Mutating a nanobody against a copper chaperone

The target is a copper chaperone from an Armatimonadota bacterium, possibly just one domain of it: MAVVVFDVPGVRYWSDRDRVERALLDLGAQPEVDVLAPEHRVIVRYDPRRVTAAELAARLVGAGYPPASMAVEGEAVR

The starting nanobody, numbered sequentially along the chain, is: QVQLVETGGGLVQPGGSLRLSCTASGFTGKIYFMTWYRQAPGKQRELVAVIMAGSGSTNYTDSVRGRFTISRDNTKNMVYLQMNSLKPEDTAVYYCNVNGSNSWGQGTQVTVSS

Modelled complex:
Amino acid sequence: MAVVVFDVPGVRYWSDRDRVERALLDLGAQPEVDVLAPEHRVIVRYDPRRVTAAELAARLVGAGYPPASMAVEGEAVR
Amino acid sequence: QVQLVETGGGLVQPGGSLRLSCTASGFTGKIYFMTWYRQAPGKQRELVAVIMAGSGSTNYTDSVRGRFTISRDNTKNMVYLQMNSLKPEDTAVYYCNVNGSNSWGQGTQVTVSS
């Protein structure tokens, strides 16, 4: 499993959390999504064999929540 | 209608270097990130590298980390991939992409062979 942290300036309120979660959970790879709205962060734990961080970023863009930055956290988690 | 043109591929020996370029023409929206993918014969297209347009943050698939560098010209809709210490397993057609769209160019062939 891998972890990616997105800085998403557009995520500010609880309604943003709900929209982001729905957009990412629709991928079918069933990522674990944690939205920290006050901090403008979206944290995703995912299986890198099923979905990539770039695909997660694309989903955020498509939902209207473009990330400003992306960091894959942890060591060799792929 | 967006057009993606990848260039810079070729035949090189193991340990060699290549620099790929990609131009995104006809794109009228805001660019949030650009990516390089590659597809080897008989395999699925896989992510190689990503660069965020705003922050310049980058990330790489583990097999290329430390050998490949993605970069971008902020004044142009261009993205580059500097590939060093090339290995035979890097042999593939390389594709760039904008914003994770379903628009793809023809790609540029990279062949690493002794």
């Amino acid at each position: 499993m891998a972890v990616v942290v997105f800085d998403v300036p557009g995520v500010r309120y609880w309604s943003d959390r709900d929209r982001v979660e729905r957009a990412l959970l629709d991928l079918g790879a069933q990522p674990e999504v944690d939205v920290l709205a006050p901090e403008h962060r979206v944290i995703v734990r995912y299986d890198p064999r099923r979905v990539t961080a770039a695909e997660l970023a694309a989903r955020l863009v498509g939902a209207g929540y473009p990330p400003a930055s992306m960091a894959v956290e942890g060591e060799a988690v792929r | 209608q967006v057009q993606l043109v990848e260039t810079g591929g070729g035949l090189v020996q193991p340990g060699g270097s290549l620099r790929l370029s990609c131009t995104a023409s006809g794109f009228t929206g805001k660019i949030y990130f650009m990516t390089w993918y590659r597809q080897a014969p008989g395999k699925q297209r896989e992510l190689v590298a990503v660069i965020m347009a705003g922050s310049g943050s980058t990330n790489y698939t583990d097999s290329v980390r430390g050998r490949f560098t993605i970069s971008r010209d902020n004044t142009k809709n261009m993205v580059y991939l500097q590939m060093n210490s090339l290995k035979p397993e890097d042999t593939a057609v390389y594709y760039c992409n904008v914003n994770g769209s379903n628009s793809w160019g023809q790609g540029t062939q990279v062949t690493v062979s002794s």

All structures and outcomes here are computed predictions, unverified by experiment.

The first mutant puts methionine in place of Phe33 and serine in place of Thr35 in the binder's CDR1, plus glycine in place of Ser55 in CDR2. Together they are predicted to impair binding. Neither version docks convincingly, so there are no contacts to explain why.

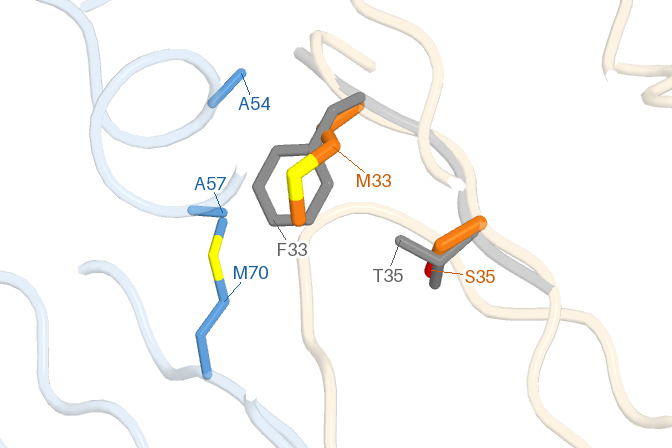
Met33 and Ser35 near target Ala54, Ala57 and Met70, with the old binder overlaid on the new pose (old side chains gray, new orange, target blue). Dashes in these pictures mark polar contacts in a single prediction; the text counts only contacts that most of the models share.

With phenylalanine in place of Gly100 in CDR3, the binder should bind less avidly than the parent sequence, still the starting design. A large ring replaces a lone hydrogen, but the placement stays too uncertain to interpret.

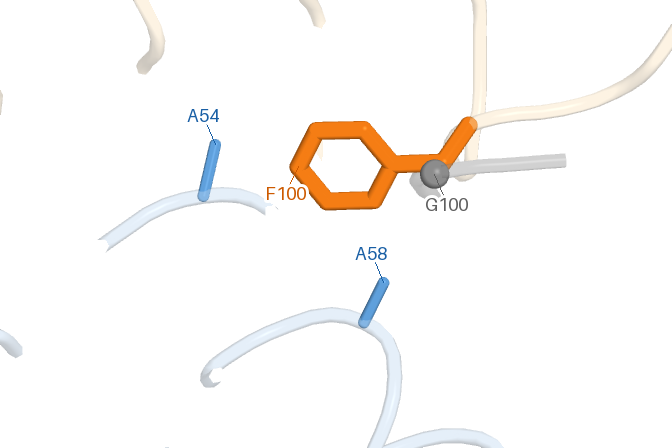
Phenylalanine in place of Gly100, beside target Ala54 and Ala58.

Tyrosine in place of the binder's Phe33 seems to hurt predicted binding. It adds only a hydroxyl, and again no reliable pose emerges.

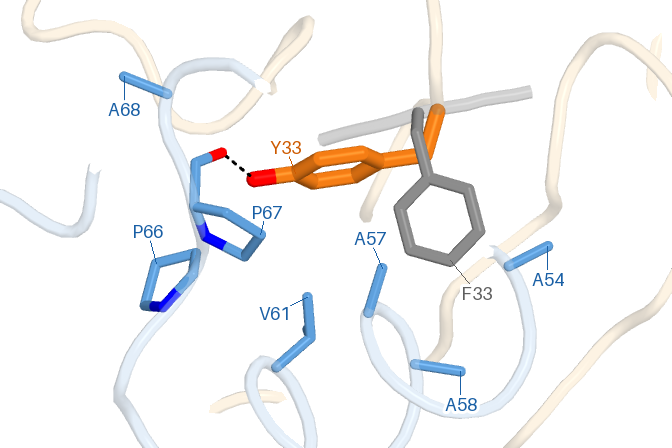
Tyrosine in place of Phe33, with target Ala54, Ala57, Ala58 and Val61.

Swapped into CDR2, phenylalanine in place of Met52 and threonine in place of Asn59 greatly boost predicted binding. A defined pose appears: Phe52 lies against target Pro67, Ala68, Ser69 and Met70, where a loop runs into a strand, and Thr59 hydrogen-bonds to the Met70 backbone. A flat ring and a short hydroxyl-bearing side chain plausibly suit this stretch, though their shares cannot be separated. This becomes the parent sequence.

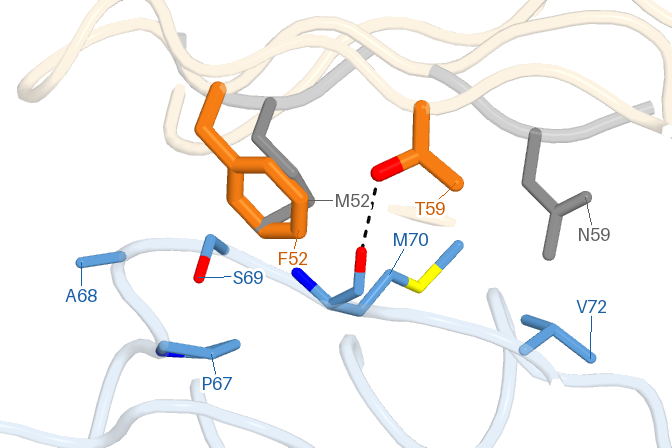
Phe52 and Thr59 beside target Pro67 through Met70 and Val72.

The binder with glutamate in place of Phe52 and alanine in place of Ser57 should bind far less avidly. Both old residues touch target Ser69, and the mutant has no dependable pose. Putting a charge where the ring covers a largely nonpolar patch is a likely cause, although Ser57 may matter too.

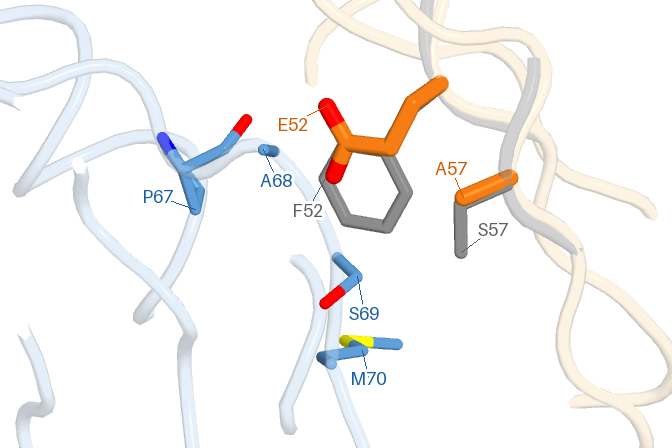
Glu52 and Ala57, overlaid on the earlier pose, near target Pro67 through Met70.

Next come asparagine in place of Lys30, threonine in place of Ser55 and alanine in place of Gly100, which seem to hurt predicted binding. Binder position 30 has no lasting contact either way, and Thr55 keeps serine's hydrogen bond to the target's Ala68 backbone. Ala100 rests against target Ala54 and Glu55, whereas glycine only grazes Ala54 and Ala58. None of this explains the decline.

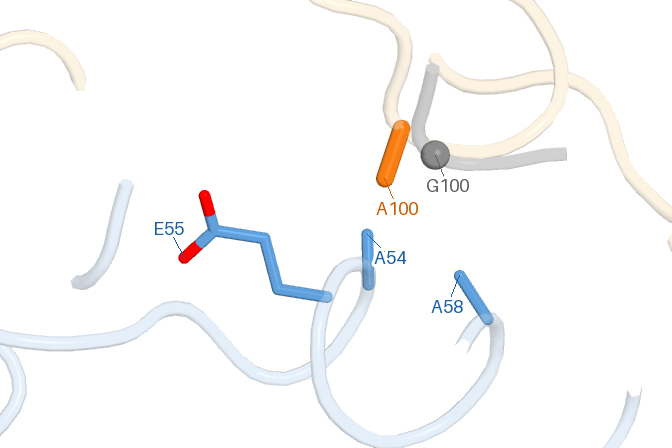
Alanine in place of Gly100, beside target Ala54, Glu55 and Ala58.

Serine in place of Gly54, threonine in place of Ser55 and alanine in place of Ser101 together boost the binder's predicted binding. Ser54 brushes target Pro67 and Ala68, where glycine has no steady contact. Thr55 again preserves the Ala68 bond, and binder position 101 stays out of regular contact. The gain cannot be assigned to one mutation, and all three carry forward.

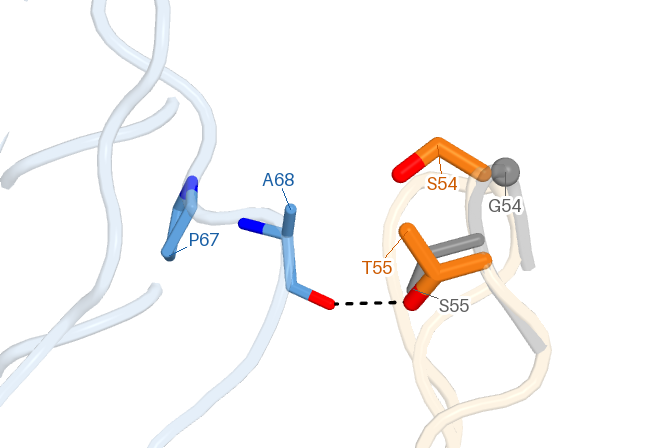
Ser54 and Thr55 next to target Pro67 and Ala68.

With asparagine in place of Gly100, the binder should bind far more avidly. Glycine's glancing contacts give way to packing against Ala54 and Glu55 on the target's helix. A compact, neutral amide may suit this partly polar spot. Alanine reaches the same residues, though, so contacts alone do not account for the size of the gain. Asn100 joins the parent sequence.

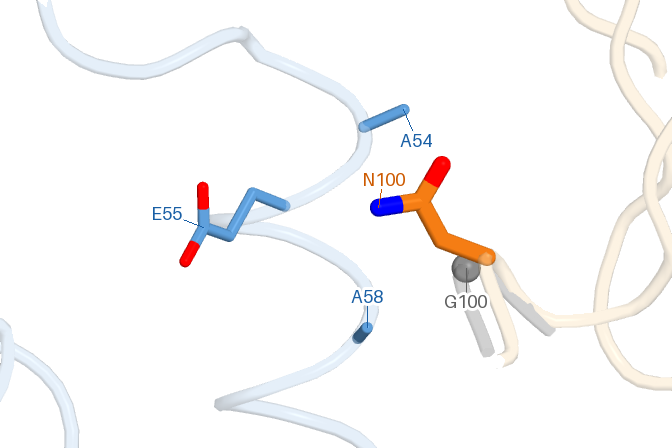
Asparagine in place of Gly100, with target Ala54, Glu55 and Ala58.

Arginine in place of Asn100 seems to hurt predicted binding badly. It forms a salt bridge with target Glu55 and reaches Ala58, but the binder's framework pays for it. Tyr37 loses its hydrogen bond to target Thr52, Leu47 leaves target Ala54, and Gln44 trades its bond to the target's Arg49 backbone for one to Arg78. The long side chain probably disturbs how the binder sits.

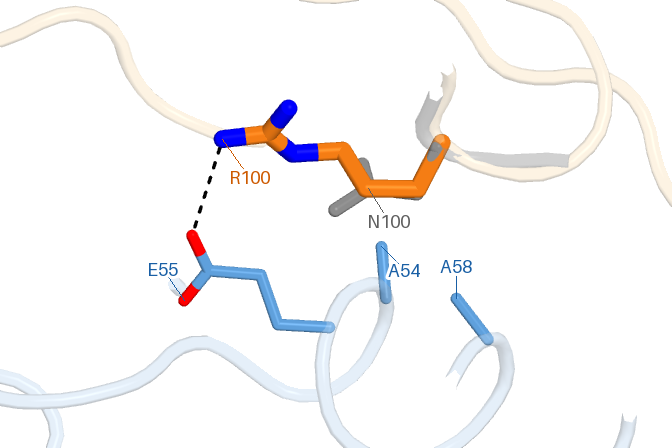
Arginine in place of Asn100, with target Ala54, Glu55 and Ala58.

Swapped into CDR3, tryptophan in place of Asn99 impairs predicted binding. Asparagine only skims target Ala58, while tryptophan presses against Ala58 and Val61. However, the binder loses the contacts of Phe33 with Val61 and Asn100 with Ala54, along with Tyr37's bond to Thr52. The indole apparently competes for surface already in use.

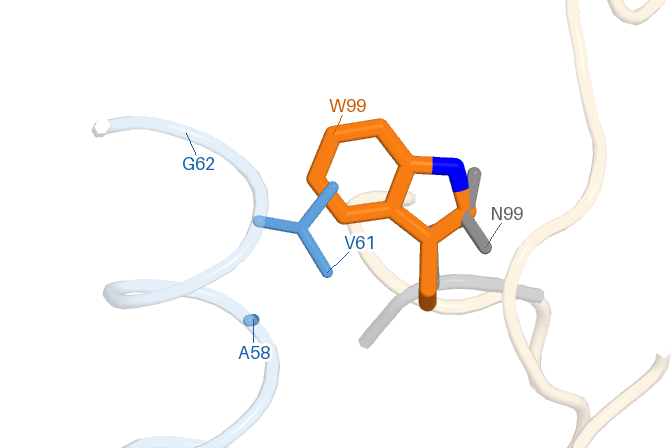
Tryptophan in place of Asn99, near target Ala58, Val61 and Gly62.

With tyrosine in place of Phe33, now tested in the current parent sequence, the binder should bind far less avidly. Phenylalanine covers Ala54, Ala57, Ala58 and Val61 on the target's helix. Tyrosine adds hydrogen bonds to the Ala54 and Ala58 backbone but loses Val61. Helical backbone groups generally have partners already, so the new bonds may not repay burying a hydroxyl.

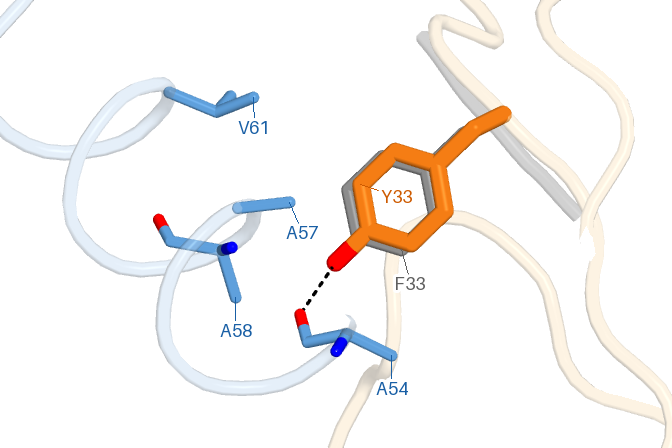
Tyrosine in place of Phe33, against target Ala54, Ala57, Ala58 and Val61.

In CDR2, threonine in place of Val50, valine in place of Thr55 and isoleucine in place of Thr59 seem very damaging to predicted binding. The pose becomes uncertain. The mutations remove two hydroxyls from residues that bond to the target's Ala68 and Met70 backbone, and add one where Val50 meets Met70. Any of these polarity reversals could be responsible.

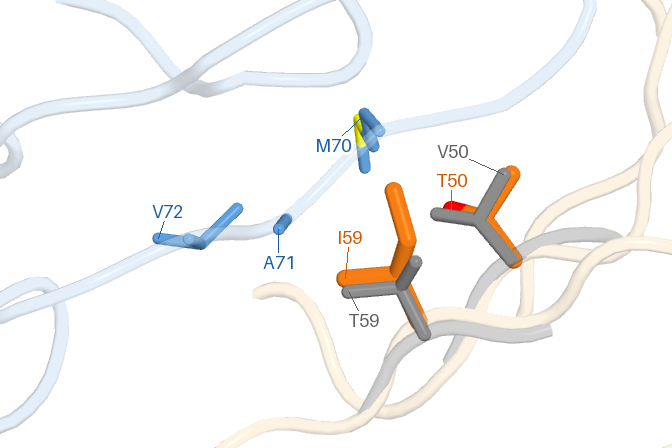
Thr50 and Ile59, overlaid on the earlier pose, near target Met70, Ala71 and Val72.

Leucine in place of Phe33, arginine in place of Ser57 and aspartate in place of Asn100 jointly impair predicted binding. Leu33 keeps only target Ala54 of the ring's four partners, and Asp100 retains asparagine's contacts but brings a negative charge close to target Glu55. Arg57 still touches target Ser69, and Phe52 gains target Ala57. Reduced coverage and charge repulsion are both plausible causes.

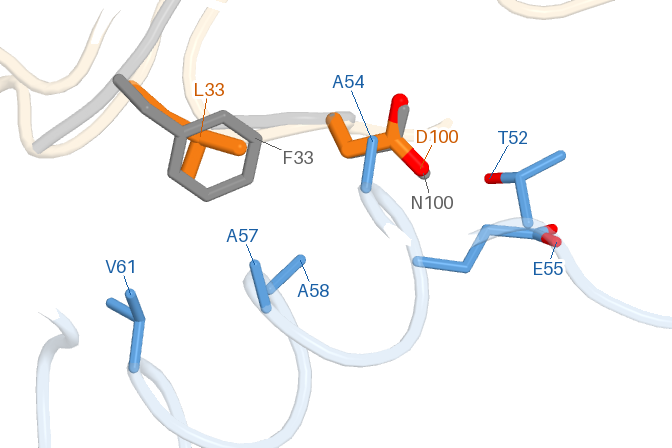
Leu33 and Asp100 with target Ala54, Glu55, Ala57, Ala58 and Val61.

The binder with leucine in place of Phe52 and asparagine in place of Thr59 should bind far less avidly. With the ring along target Pro67 to Met70 and the threonine bonded to Met70 both replaced, it no longer docks reliably. Evidently being hydrophobic at one position and polar at the other is not enough.

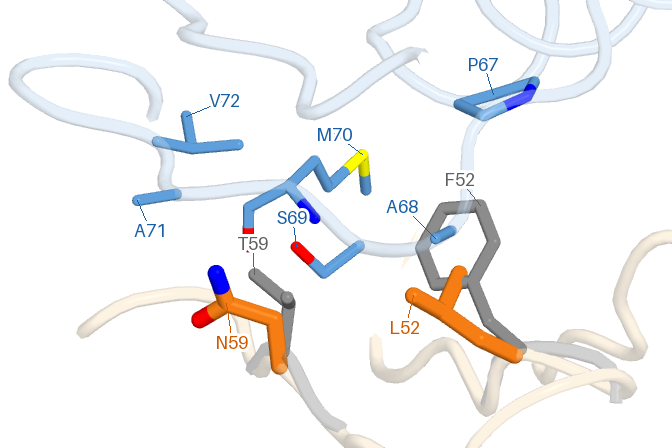
Leu52 and Asn59, overlaid on the earlier pose, near target Pro67 through Val72.

Proline in place of the binder's Thr55 seems to hurt predicted binding. It still sits against target Ala68 but cannot donate a hydrogen bond. Binder Ser57 picks up a bond to that backbone, apparently without making up the loss, and proline may also constrain the loop.

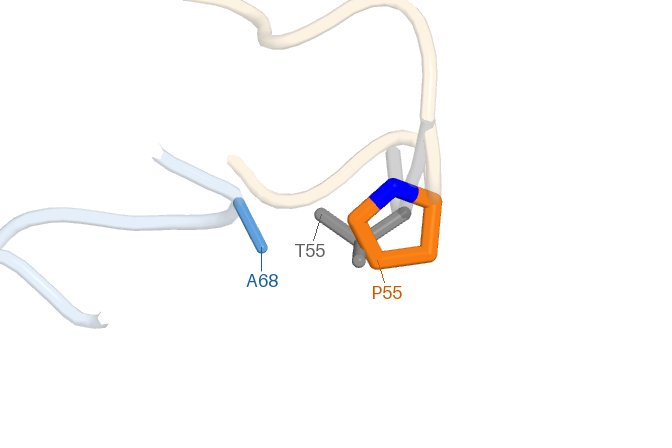
Proline in place of Thr55, beside target Ala68.

Swapped into CDR1, tryptophan in place of Phe33 sharply impairs predicted binding. The pose that holds phenylalanine against target Ala54, Ala57, Ala58 and Val61 is no longer well defined, suggesting the larger ring does not fit.

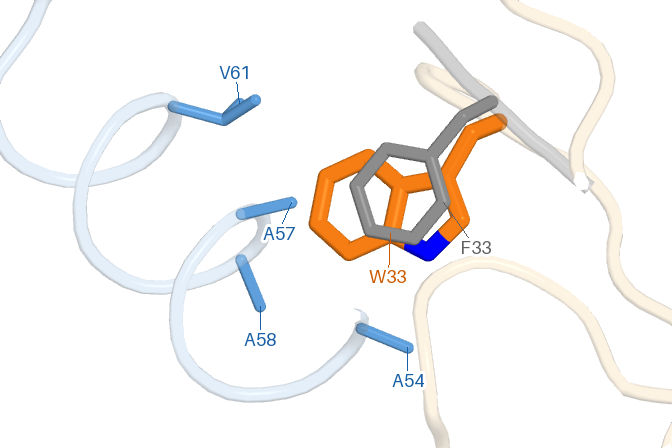
Tryptophan in place of Phe33, with target Ala54, Ala57, Ala58 and Val61.

With isoleucine in place of Thr35 and methionine in place of Phe52, the binder should bind far less avidly. Ile35, like threonine, hardly reaches target Ala54. Met52 keeps target Pro67, Ala68 and Met70 but loses Ser69, and the pose shifts. A flexible chain may brace the strand less well than a ring, though Ile35 could contribute.

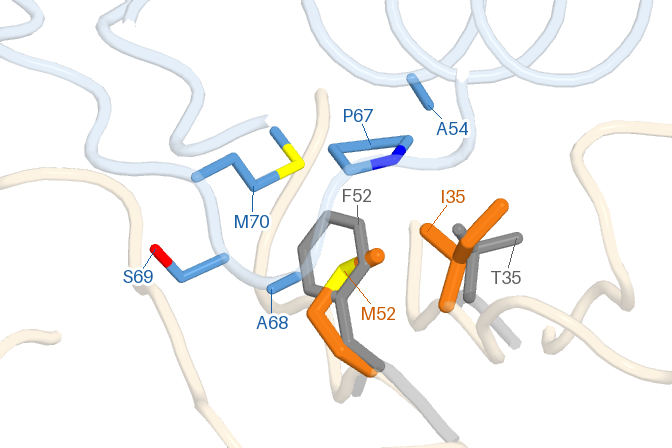
Ile35 and Met52 with target Ala54 and Pro67 through Met70.

Leucine in place of Phe33 and tryptophan in place of Phe52 seem to hurt predicted binding severely. One mutation shrinks the side chain on the target's helix, the other enlarges the one on its strand, and no trustworthy pose remains. An earlier Leu33 mutant does dock, which points to Trp52 or the combination.

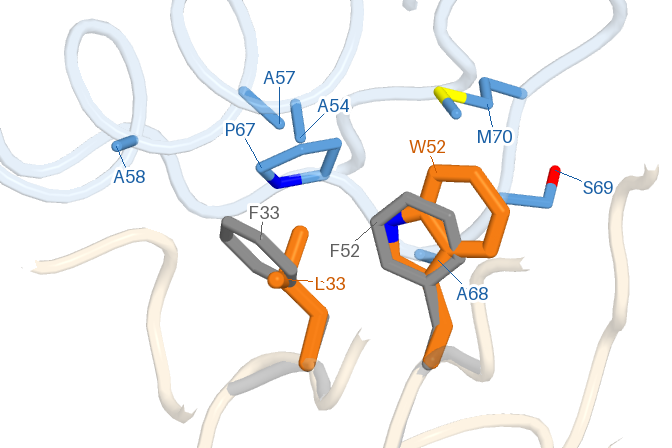
Leu33 and Trp52, overlaid on the earlier pose, near target Ala54, Ala57, Ala58 and Pro67 through Met70.

The best design overall carries Phe52, Ser54, Thr55, Thr59, Asn100 and Ala101. It has a confidently modelled interface and is predicted to bind far better than the start: QVQLVETGGGLVQPGGSLRLSCTASGFTGKIYFMTWYRQAPGKQRELVAVIFASTGSTTYTDSVRGRFTISRDNTKNMVYLQMNSLKPEDTAVYYCNVNNANSWGQGTQVTVSS

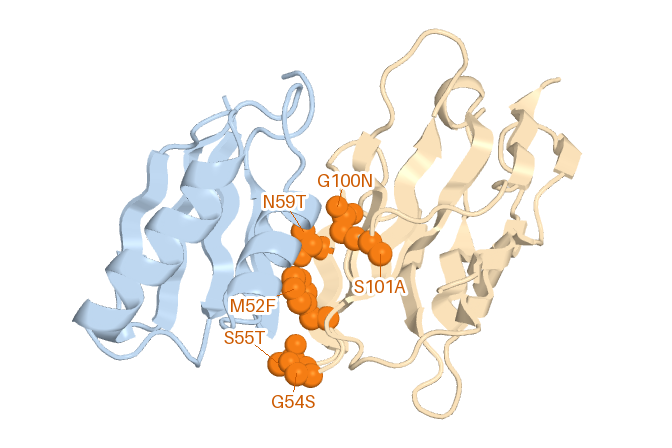
The final complex, with the target pale blue, the binder pale orange and side chains that differ from the start as orange spheres.

For this target, the predictions favor two phenylalanines on the binder: Phe33 on the helical patch of Ala54, Ala57, Ala58 and Val61, and Phe52 along Pro67 to Met70. They favor small hydroxyl-bearing residues at binder positions 55 and 59, bonding to the target's Ala68 and Met70 backbone, and a compact, neutral asparagine at 100 beside target Ala54 and Glu55. Supporting contacts come from binder Tyr32 on target Val61 and Pro66, Val50 on Met70 and Ser57 on Ser69. In the framework, Tyr37, Gln44 and Leu47 meet target Thr52, Arg49 and Ala54, respectively.

The predictions argue against replacing either phenylalanine, removing those hydroxyls, or putting bulk at binder position 99 and bulk or charge at 100, although some of that evidence comes from combined mutations. An extra salt bridge or hydrogen bond is not favored when it costs contacts the binder already has.